# Fitting a nanobody to a fungal 14-3-3 protein

An arginine sits among acidic and aromatic side chains on the helical surface of our target, a 14-3-3 domain-containing protein from Sclerotiniaceae. All three binding loops (CDRs) of the starting nanobody reach it.

Target sequence: MSSRIEENKYEIMDIIIRINHAENEIRENTLQIEQIMASGVVTQEEDYTVRTCRTLIKFSNGQLASYKYYLSWCLCAEGISDEERIEAERKAYLLHQAAWACLQA

Starting nanobody: QVQLVESGGGLVQAGDSLRLACAASGITFSRYDMGWFRQAPGKEREYIARISFSGRVTYYADSVKGRYTISRDNAKNTAYLQMNSLKPEDTANYYCAADLWLSKHGVGENPNYWGQGTQVTVSS

Co-folded model of the target and the binder:
């Protein structure tokens, strides 16, 4: 238990980086859709690309939901037991896995 | 196409050490958490170790804590499992796994990618 503060510090650092990665993916995929749609005529290949980008945005938003939920618990002040924080991590992880499963479907 | 390829397994004596490697291709390795699981004949798969994408956060199951060390080399797209003081109970097929986020609390893990496994056999 003596390493919990140090562990939370690095977990917070890592989760912020994961958030930034997901936000960048959303930005990049949104821009690509906009560039394709601005051309007016969409080929079959471009239509496939747009659908792929939309699927990746949905996945990235699912990731963000999971990361932000877990980050809020990492930042929570006193009054939260270790068991509550561990359960929050499990719930956040299940949200992340659900987003991944939808991407694979 | 994502591939995770384990190597370094084999037959050793109790008390020996082994180092497993997991070479990854087809992913941006530096964004992925890496983990090791093992499965002995007739037993459920056990989540034994994890290292975050940054290398800063690790997890070990109680059964291996103090004896195993997980590490990664992002320049080589490879994760490692150093296994010391091996016991016959460590005999299992060892699998590496990759996920954008591996939970350190183990239960319900379903990693995005799996290797095919490497056999470790520890004789007494």
């Amino acid at each position: 238990m003596s390493s919990r503060i140090e562990e939370n510090k690095y977990e917070i650092m890592d989760i912020i980086i994961r958030i930034n990665h997901a936000e960048n993916e959303i930005r990049e995929n949104t821009l690509q859709i906009e560039q394709i749609m601005a051309s007016g005529v969409v080929t079959q290949e471009e239509d496939y690309t747009v659908r792929t980008c939309r699927t990746l945005i949905k996945f990235s938003n699912g990731q963000l939901a999971s990361y932000k939920y877990y980050l809020s618990w990492c930042l929570c002040a006193e009054g939260i037991s270790d068991e509550e924080r561990i359960e929050a991590e499990r719930k956040a992880y299940l949200l992340h896995q659900a987003a991944w499963a939808c991407l694979q479907a | 196409q994502v591939q995770l390829v384990e190597s370094g397994g084999g037959l050793v004596q109790a008390g020996d050490s082994l180092r497993l490697a997991c070479a990854a291709s087809g992913i941006t390795f530096s964004r992925y958490d890496m983990g090791w699981f093992r499965q002995a004949p007739g037993k459920e798969r056990e989540y034994i170790a994890r290292i975050s994408f940054s290398g800063r956060v690790t997890y070990y199951a109680d059964s291996v804590k103090g004896r195993y060390t997980i590490s990664r080399d992002n320049a080589k797209n490879t994760a490692y499992l150093q296994m010391n003081s091996l016991k016959p109970e460590d005999t299992a097929n060892y699998y590496c796994a990759a996920d954008l986020w591996l939970s350190k609390h183990g239960v319900g893990e379903n990693p995005n990618y799996w290797g095919q496994g490497t056999q470790v056999t520890v004789s007494s």

Every structure and change in binding here is computed, not measured. Numbering runs sequentially along each chain, without an antibody scheme. Mutations are always in the nanobody, and each variant is built from and compared with the best design so far, the template.

## Variant 1

Phe53 to Leu changes a CDR2 ring lying against target Asp14, Ile17 and Arg18. Trp101 to Asp changes a CDR3 ring nestled among target Ile15, Arg18, Tyr67, Tyr70, Ala92, Tyr93 and His96. The predicted call is greatly weakened binding.

Leu53 loses target Ile17, while Asp101 keeps only Tyr67 and a salt bridge to Arg18. A charge pair probably cannot replace so much packing.

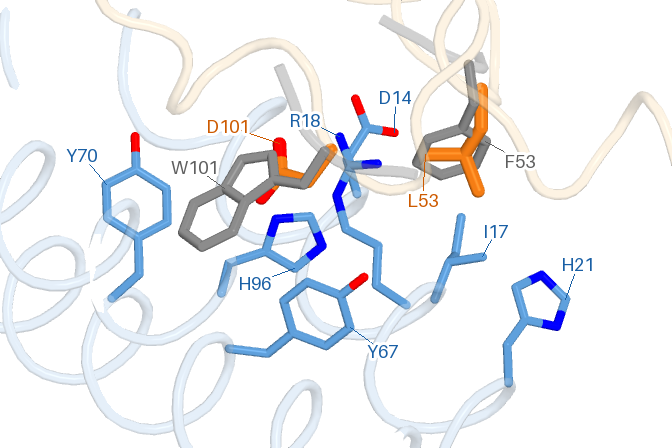
Trp101 to Asp and Phe53 to Leu, old side chains gray and new orange, with target residues including Arg18 and Tyr67 blue. In every panel, a dashed line is a polar contact in that particular model; the discussion ignores those that don't recur across predictions.

## Variant 2

Leu100 to Tyr joins Asn110 to Arg in CDR3. Leu100 rests on target Phe59 and hydrogen-bonds to Arg18 through its backbone; Asn110 grazes target Tyr93 and Gln97. Predicted binding comes out about equal to the template's.

Tyr100 keeps leucine's contacts and adds target Trp100, and Arg110 makes a backbone hydrogen bond with target Gln97, without evident benefit.

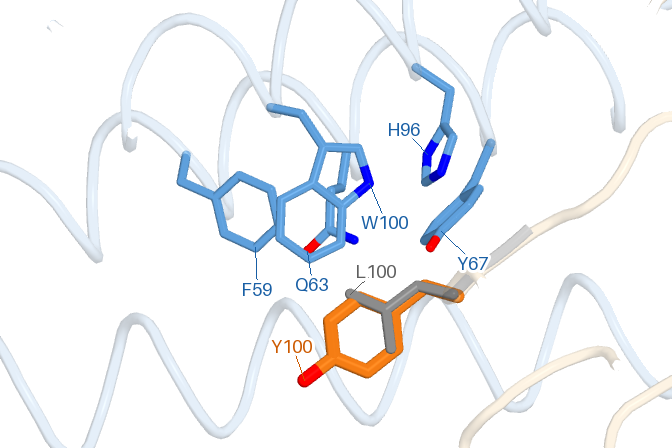
Leu100 to Tyr beside target Phe59 and Trp100.

## Variant 3

Leu100 to Thr and Trp101 to Tyr alter the residues on target Phe59 and in the aromatic pocket. For this pair, predicted binding is lower.

Thr100 trades target Phe59 for a hydrogen bond to Gln63, and Tyr101 misses target Ile15 and Tyr70. Reduced nonpolar contact is a likely cause.

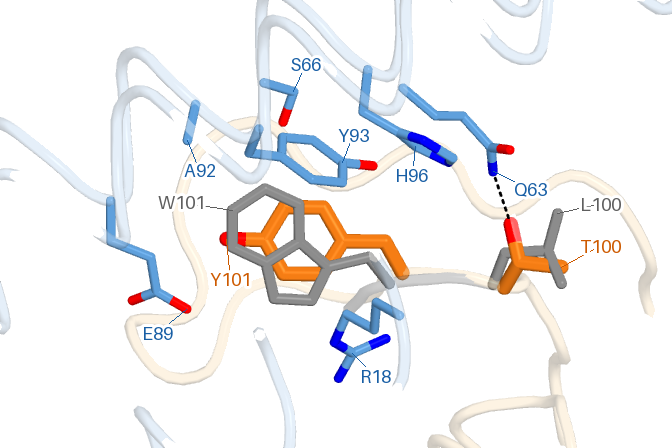
Trp101 to Tyr and Leu100 to Thr near target Arg18, Gln63 and Tyr93.

## Variant 4

Arg56 to Asn replaces a CDR2 residue that touches target Tyr10 and pairs with Asp14. Gly108 to Leu changes a CDR3 position with no lasting contact. This variant's predicted binding outperforms the template's.

Asn56 keeps only target Tyr10, while Leu108 settles on target Tyr93. The added packing may outweigh the lost salt bridge, though neither mutation is tested alone. Both carry forward.

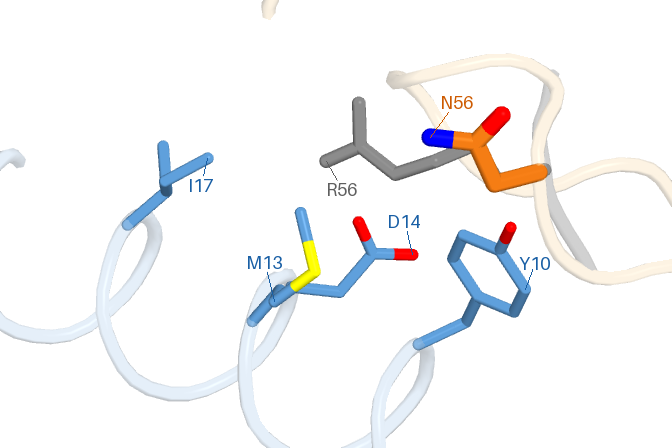
Arg56 to Asn near target Tyr10 and Asp14.

## Variant 5

Arg50 to Gln accompanies Val107 to Ile. In this template, Arg50 has no stable partner and Val107 skims target Tyr93 and Gln97. Here the mutations keep predicted binding steady.

Neither replacement engages the target much, which probably explains the tolerance.

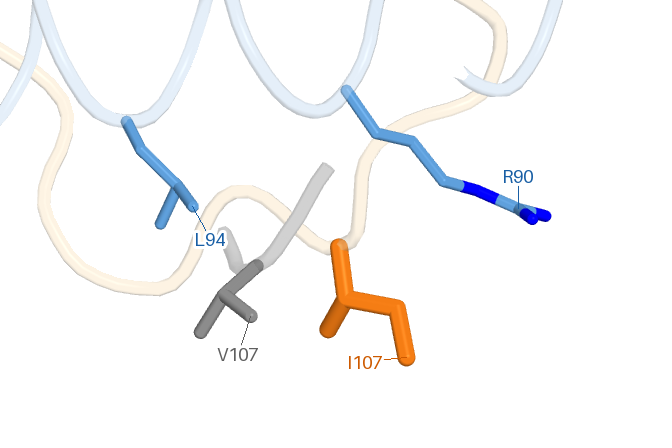
Val107 to Ile near target Arg90 and Leu94.

## Variant 6

Leu100 to Asn changes the partner of target Phe59, and Gly106 to Asn a residue brushing target Tyr93. The computed verdict is sharply weakened binding.

No reliable bound arrangement emerges, so there are no contacts to read. Polar asparagine may be a poor partner for the phenylalanine ring.

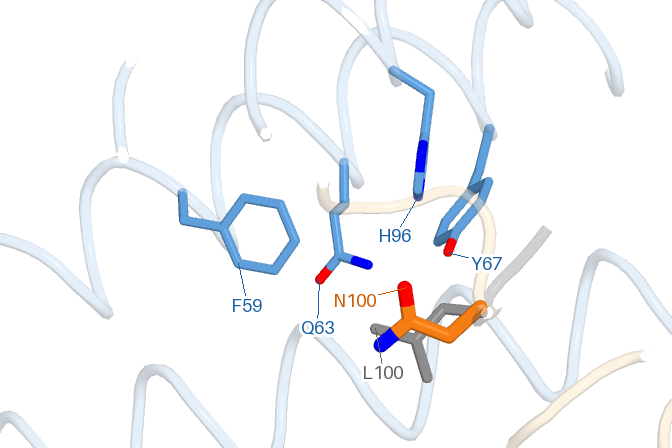
Leu100 to Asn, laid onto the template's pose, near target Phe59 and Gln63.

## Variant 7

Ser52 to Val replaces a hydroxyl bonded to target Asp14, while Asn56 to Tyr changes the neighbor of target Tyr10. With both, modelled binding comes out roughly level with the template's.

Val52 leans on target Asp14 and Tyr56 on target Met13. Nanobody Ser54 also loses its bond to Asp14, but new CDR3 hydrogen bonds may compensate.

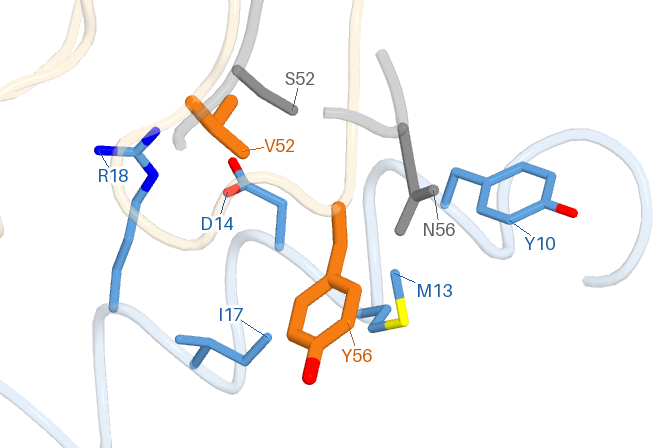
Ser52 to Val and Asn56 to Tyr near target Tyr10, Met13 and Asp14.

## Variant 8

Phe53 to Lys swaps the ring on target Asp14, Ile17 and Arg18; Val107 to Met changes a marginal contact. For this variant, predicted binding is far lower.

The nanobody's placement is uncertain. Lysine would bring positive charge near target Arg18, a plausible source of repulsion.

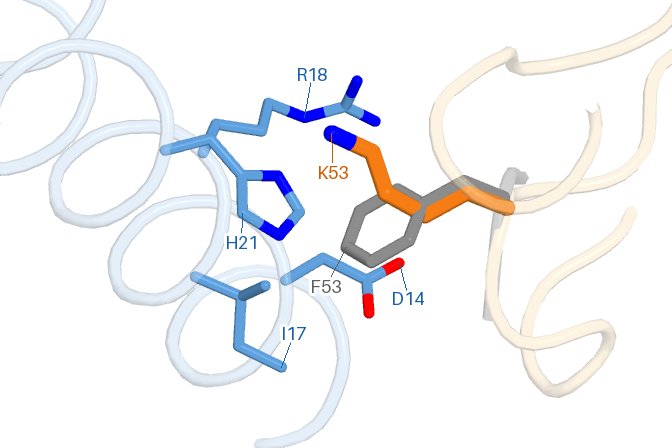
Phe53 to Lys, overlaid on the template's pose, near target Ile17 and Arg18.

## Variant 9

Asn56 to Ile and Gly106 to Asp change residues resting on target Tyr10 and grazing Tyr93, respectively. This variant's predicted binding parallels the template's.

Ile56 holds the same contact and Asp106 only skims target Arg90, so the interface seems little altered. Neither mutation is kept.

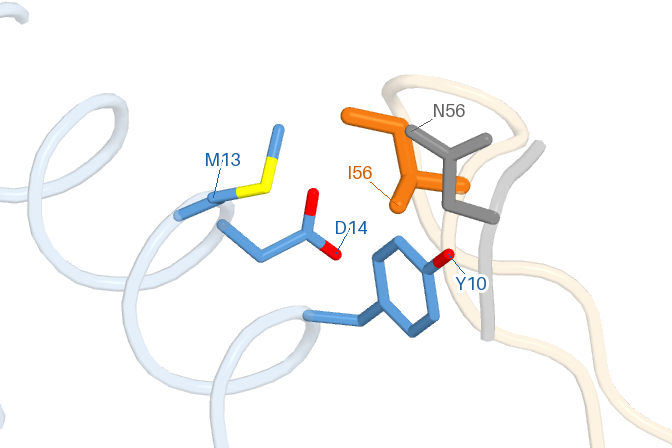
Asn56 to Ile near target Tyr10 and Met13.

## Variant 10

Phe53 to Trp enlarges the ring over target Asp14, Ile17 and Arg18. Glu109 to Tyr changes a CDR3 residue just reaching target Gln97. Here the pair lowers predicted binding steeply.

Trp53 reaches target His21 and hydrogen-bonds to Asp14, and Tyr109 meets target Tyr93. However, nanobody Ser52 and Ser54 lose their bonds to Asp14, suggesting that the larger ring displaces CDR2.

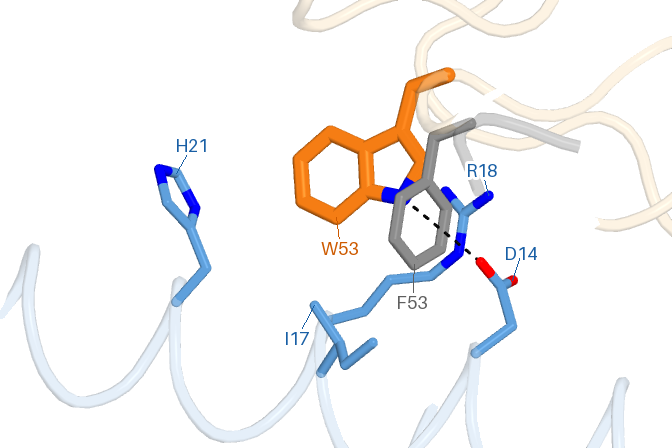
Phe53 to Trp near target Asp14, Arg18 and His21.

## Variant 11

Leu100 to Val shortens the side chain on target Phe59, and Tyr113 to Gly removes a ring lightly touching target Trp100. The prediction is much weaker binding.

There is no dependable pose. Valine may lack the reach, or glycine may loosen CDR3.

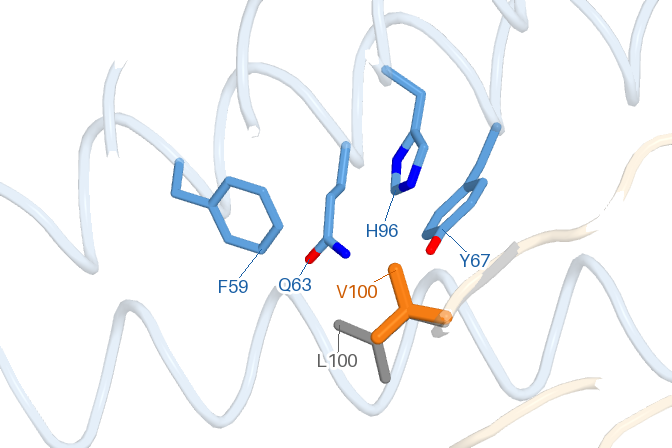
Leu100 to Val near target Phe59 and Tyr67.

## Variant 12

Trp101 to Tyr revisits the aromatic pocket, alongside Asn110 to Phe at the fringe of target Gln97. With these, predicted binding comes out far weaker than the template's.

The complex cannot be modelled confidently. As in variant 3, tyrosine may underfill the pocket, though Phe110 could contribute.

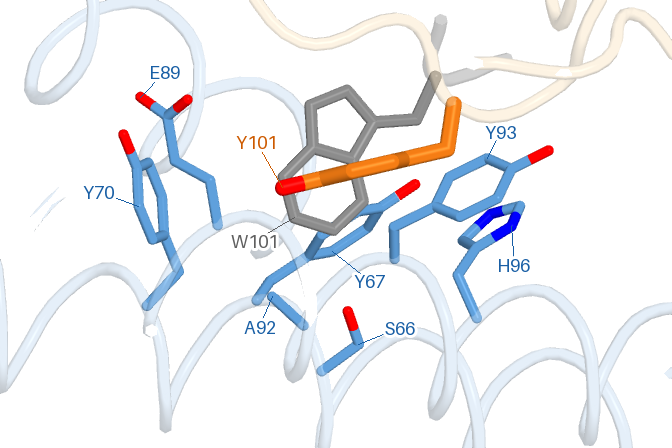
Trp101 to Tyr among target Tyr67, Tyr70, Tyr93 and His96.

## Variant 13

Asn56 to Arg restores the original residue beside target Tyr10, while Leu100 to Asn again changes the partner of target Phe59. For this combination, computed binding is much lower.

Arg56 regains its salt bridge to target Asp14, but the pose shifts, and Asn100 loses target Phe59 and the backbone bond to Arg18. Together with variant 6, this casts suspicion on Asn100.

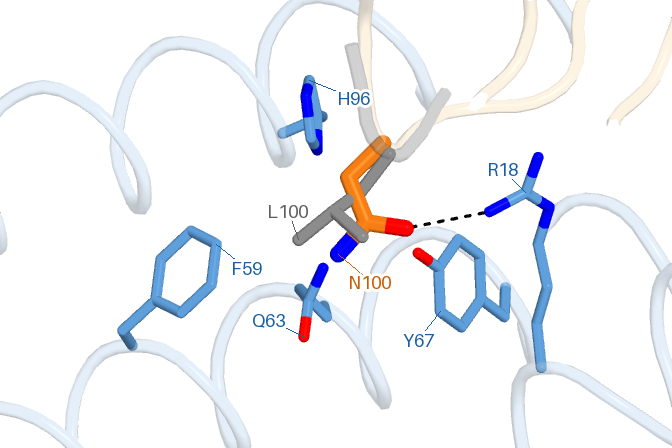
Leu100 to Asn near target Arg18 and Phe59.

## Variant 14

Val57 to Ala trims a CDR2 residue on target Tyr10 and Glu11, and Gly106 to Asp again replaces the glycine brushing target Tyr93. This variant's predicted binding surpasses the template's.

Ala57 keeps both contacts, Asp106 forms a salt bridge with target Arg90, and nanobody Leu100 gains target Trp100. The charge pair probably helps, but Asp106 brings neither bridge nor gain in variant 9, so context seems to matter. Both mutations carry forward.

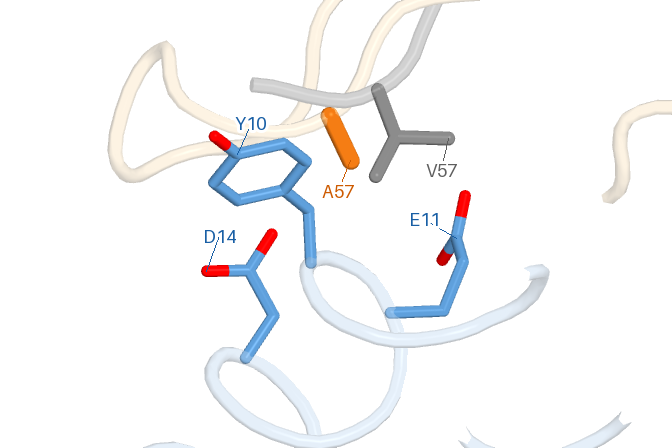
Val57 to Ala near target Tyr10 and Glu11.

## Variant 15

Asn56 to Met changes the contact with target Tyr10, and His105 to Lys a CDR3 residue glancing off target Glu89. Here the mutations cut predicted binding heavily.

Met56 adds target Met13 and Lys105 rests on target Glu89, which hardly explains the drop. The cost may be indirect, as nanobody Trp101 loses target Arg18 and Ser66.

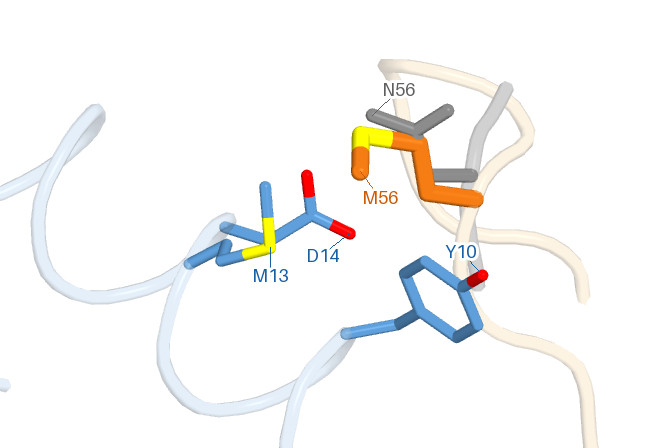
Asn56 to Met near target Tyr10 and Met13.

## Variant 16

Phe53 to Arg replaces the ring now spanning target Asp14, Ile17, Arg18 and His21. His105 to Asn alters the faint contact with target Glu89. The predicted call is severely weakened binding.

No trustworthy pose results. As with lysine, positive charge beside target Arg18 may be responsible.

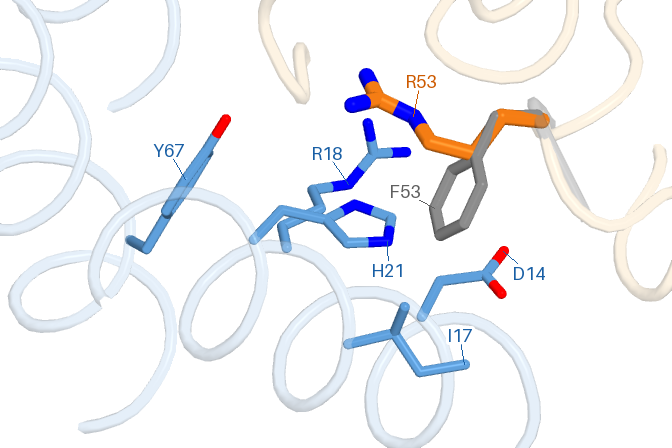
Phe53 to Arg, laid onto the template's pose, near target Arg18 and His21.

## Variant 17

Phe53 to Ile changes that same ring, while Asn110 to His alters a slight contact with target Gln97. With both, predicted binding comes out about the same as the template's.

Ile53 retains target Asp14, Ile17 and Arg18, and His110 stays peripheral. Nonpolar packing apparently suffices here without a ring.

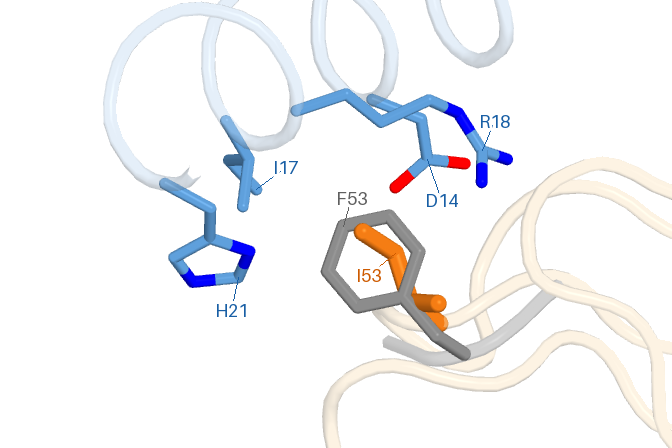
Phe53 to Ile near target Asp14, Ile17 and Arg18.

## Variant 18

Ser54 to Asn replaces a hydrogen-bond partner of target Asp14. Lys104 to Asn changes a CDR3 residue loosely touching target Asn8, Glu11 and Tyr93. For this pair, expected binding is far lower.

Without a credible pose, contacts cannot tell us which mutation is responsible.

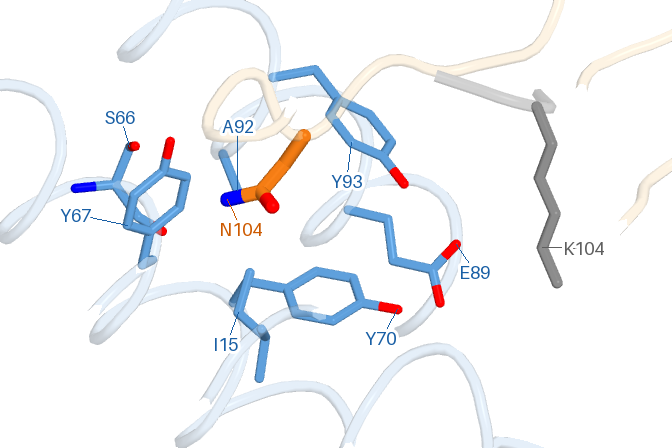
Lys104 to Asn, overlaid on the template's pose, near target Tyr70, Glu89 and Tyr93.

## What this target wants

The best design is variant 14, carrying Arg56 to Asn, Val57 to Ala, Gly106 to Asp and Gly108 to Leu. Its interface is confidently modelled, and its predicted binding is far better than the starting nanobody's.

Final sequence: QVQLVESGGGLVQAGDSLRLACAASGITFSRYDMGWFRQAPGKEREYIARISFSGNATYYADSVKGRYTISRDNAKNTAYLQMNSLKPEDTANYYCAADLWLSKHDVLENPNYWGQGTQVTVSS

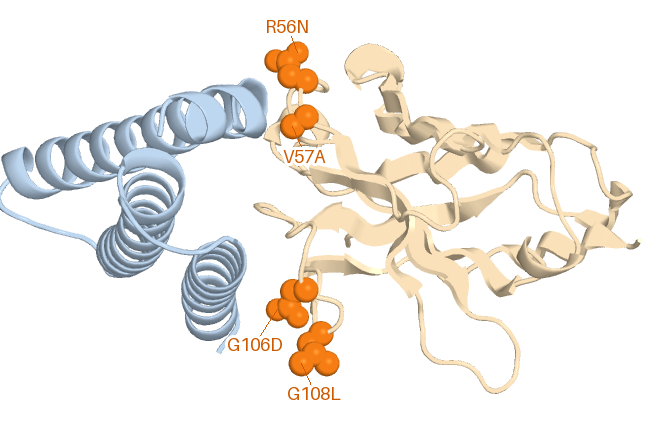
The final complex, target pale blue and nanobody pale orange, with side chains that differ from the start as orange spheres.

The predictions favor a nonpolar core around target Arg18: tryptophan at nanobody position 101 to fill the aromatic pocket, leucine or tyrosine at 100 against target Phe59, and phenylalanine or isoleucine at 53 over target Ile17.

Around that core, the favored design pairs nanobody Asp33 with target Arg18, Ser52 and Ser54 with target Asp14, and Asp106 with target Arg90. Nanobody position 56 accepts varied side chains, and Ala57 and Leu108 each arrive as half of a favorable pair.

The predictions argue against positive charge or tryptophan at nanobody position 53, small or short polar residues at 100, and smaller replacements for Trp101, although each warning rests on paired mutations. New contacts at the rim seem worthwhile only while the core stays seated.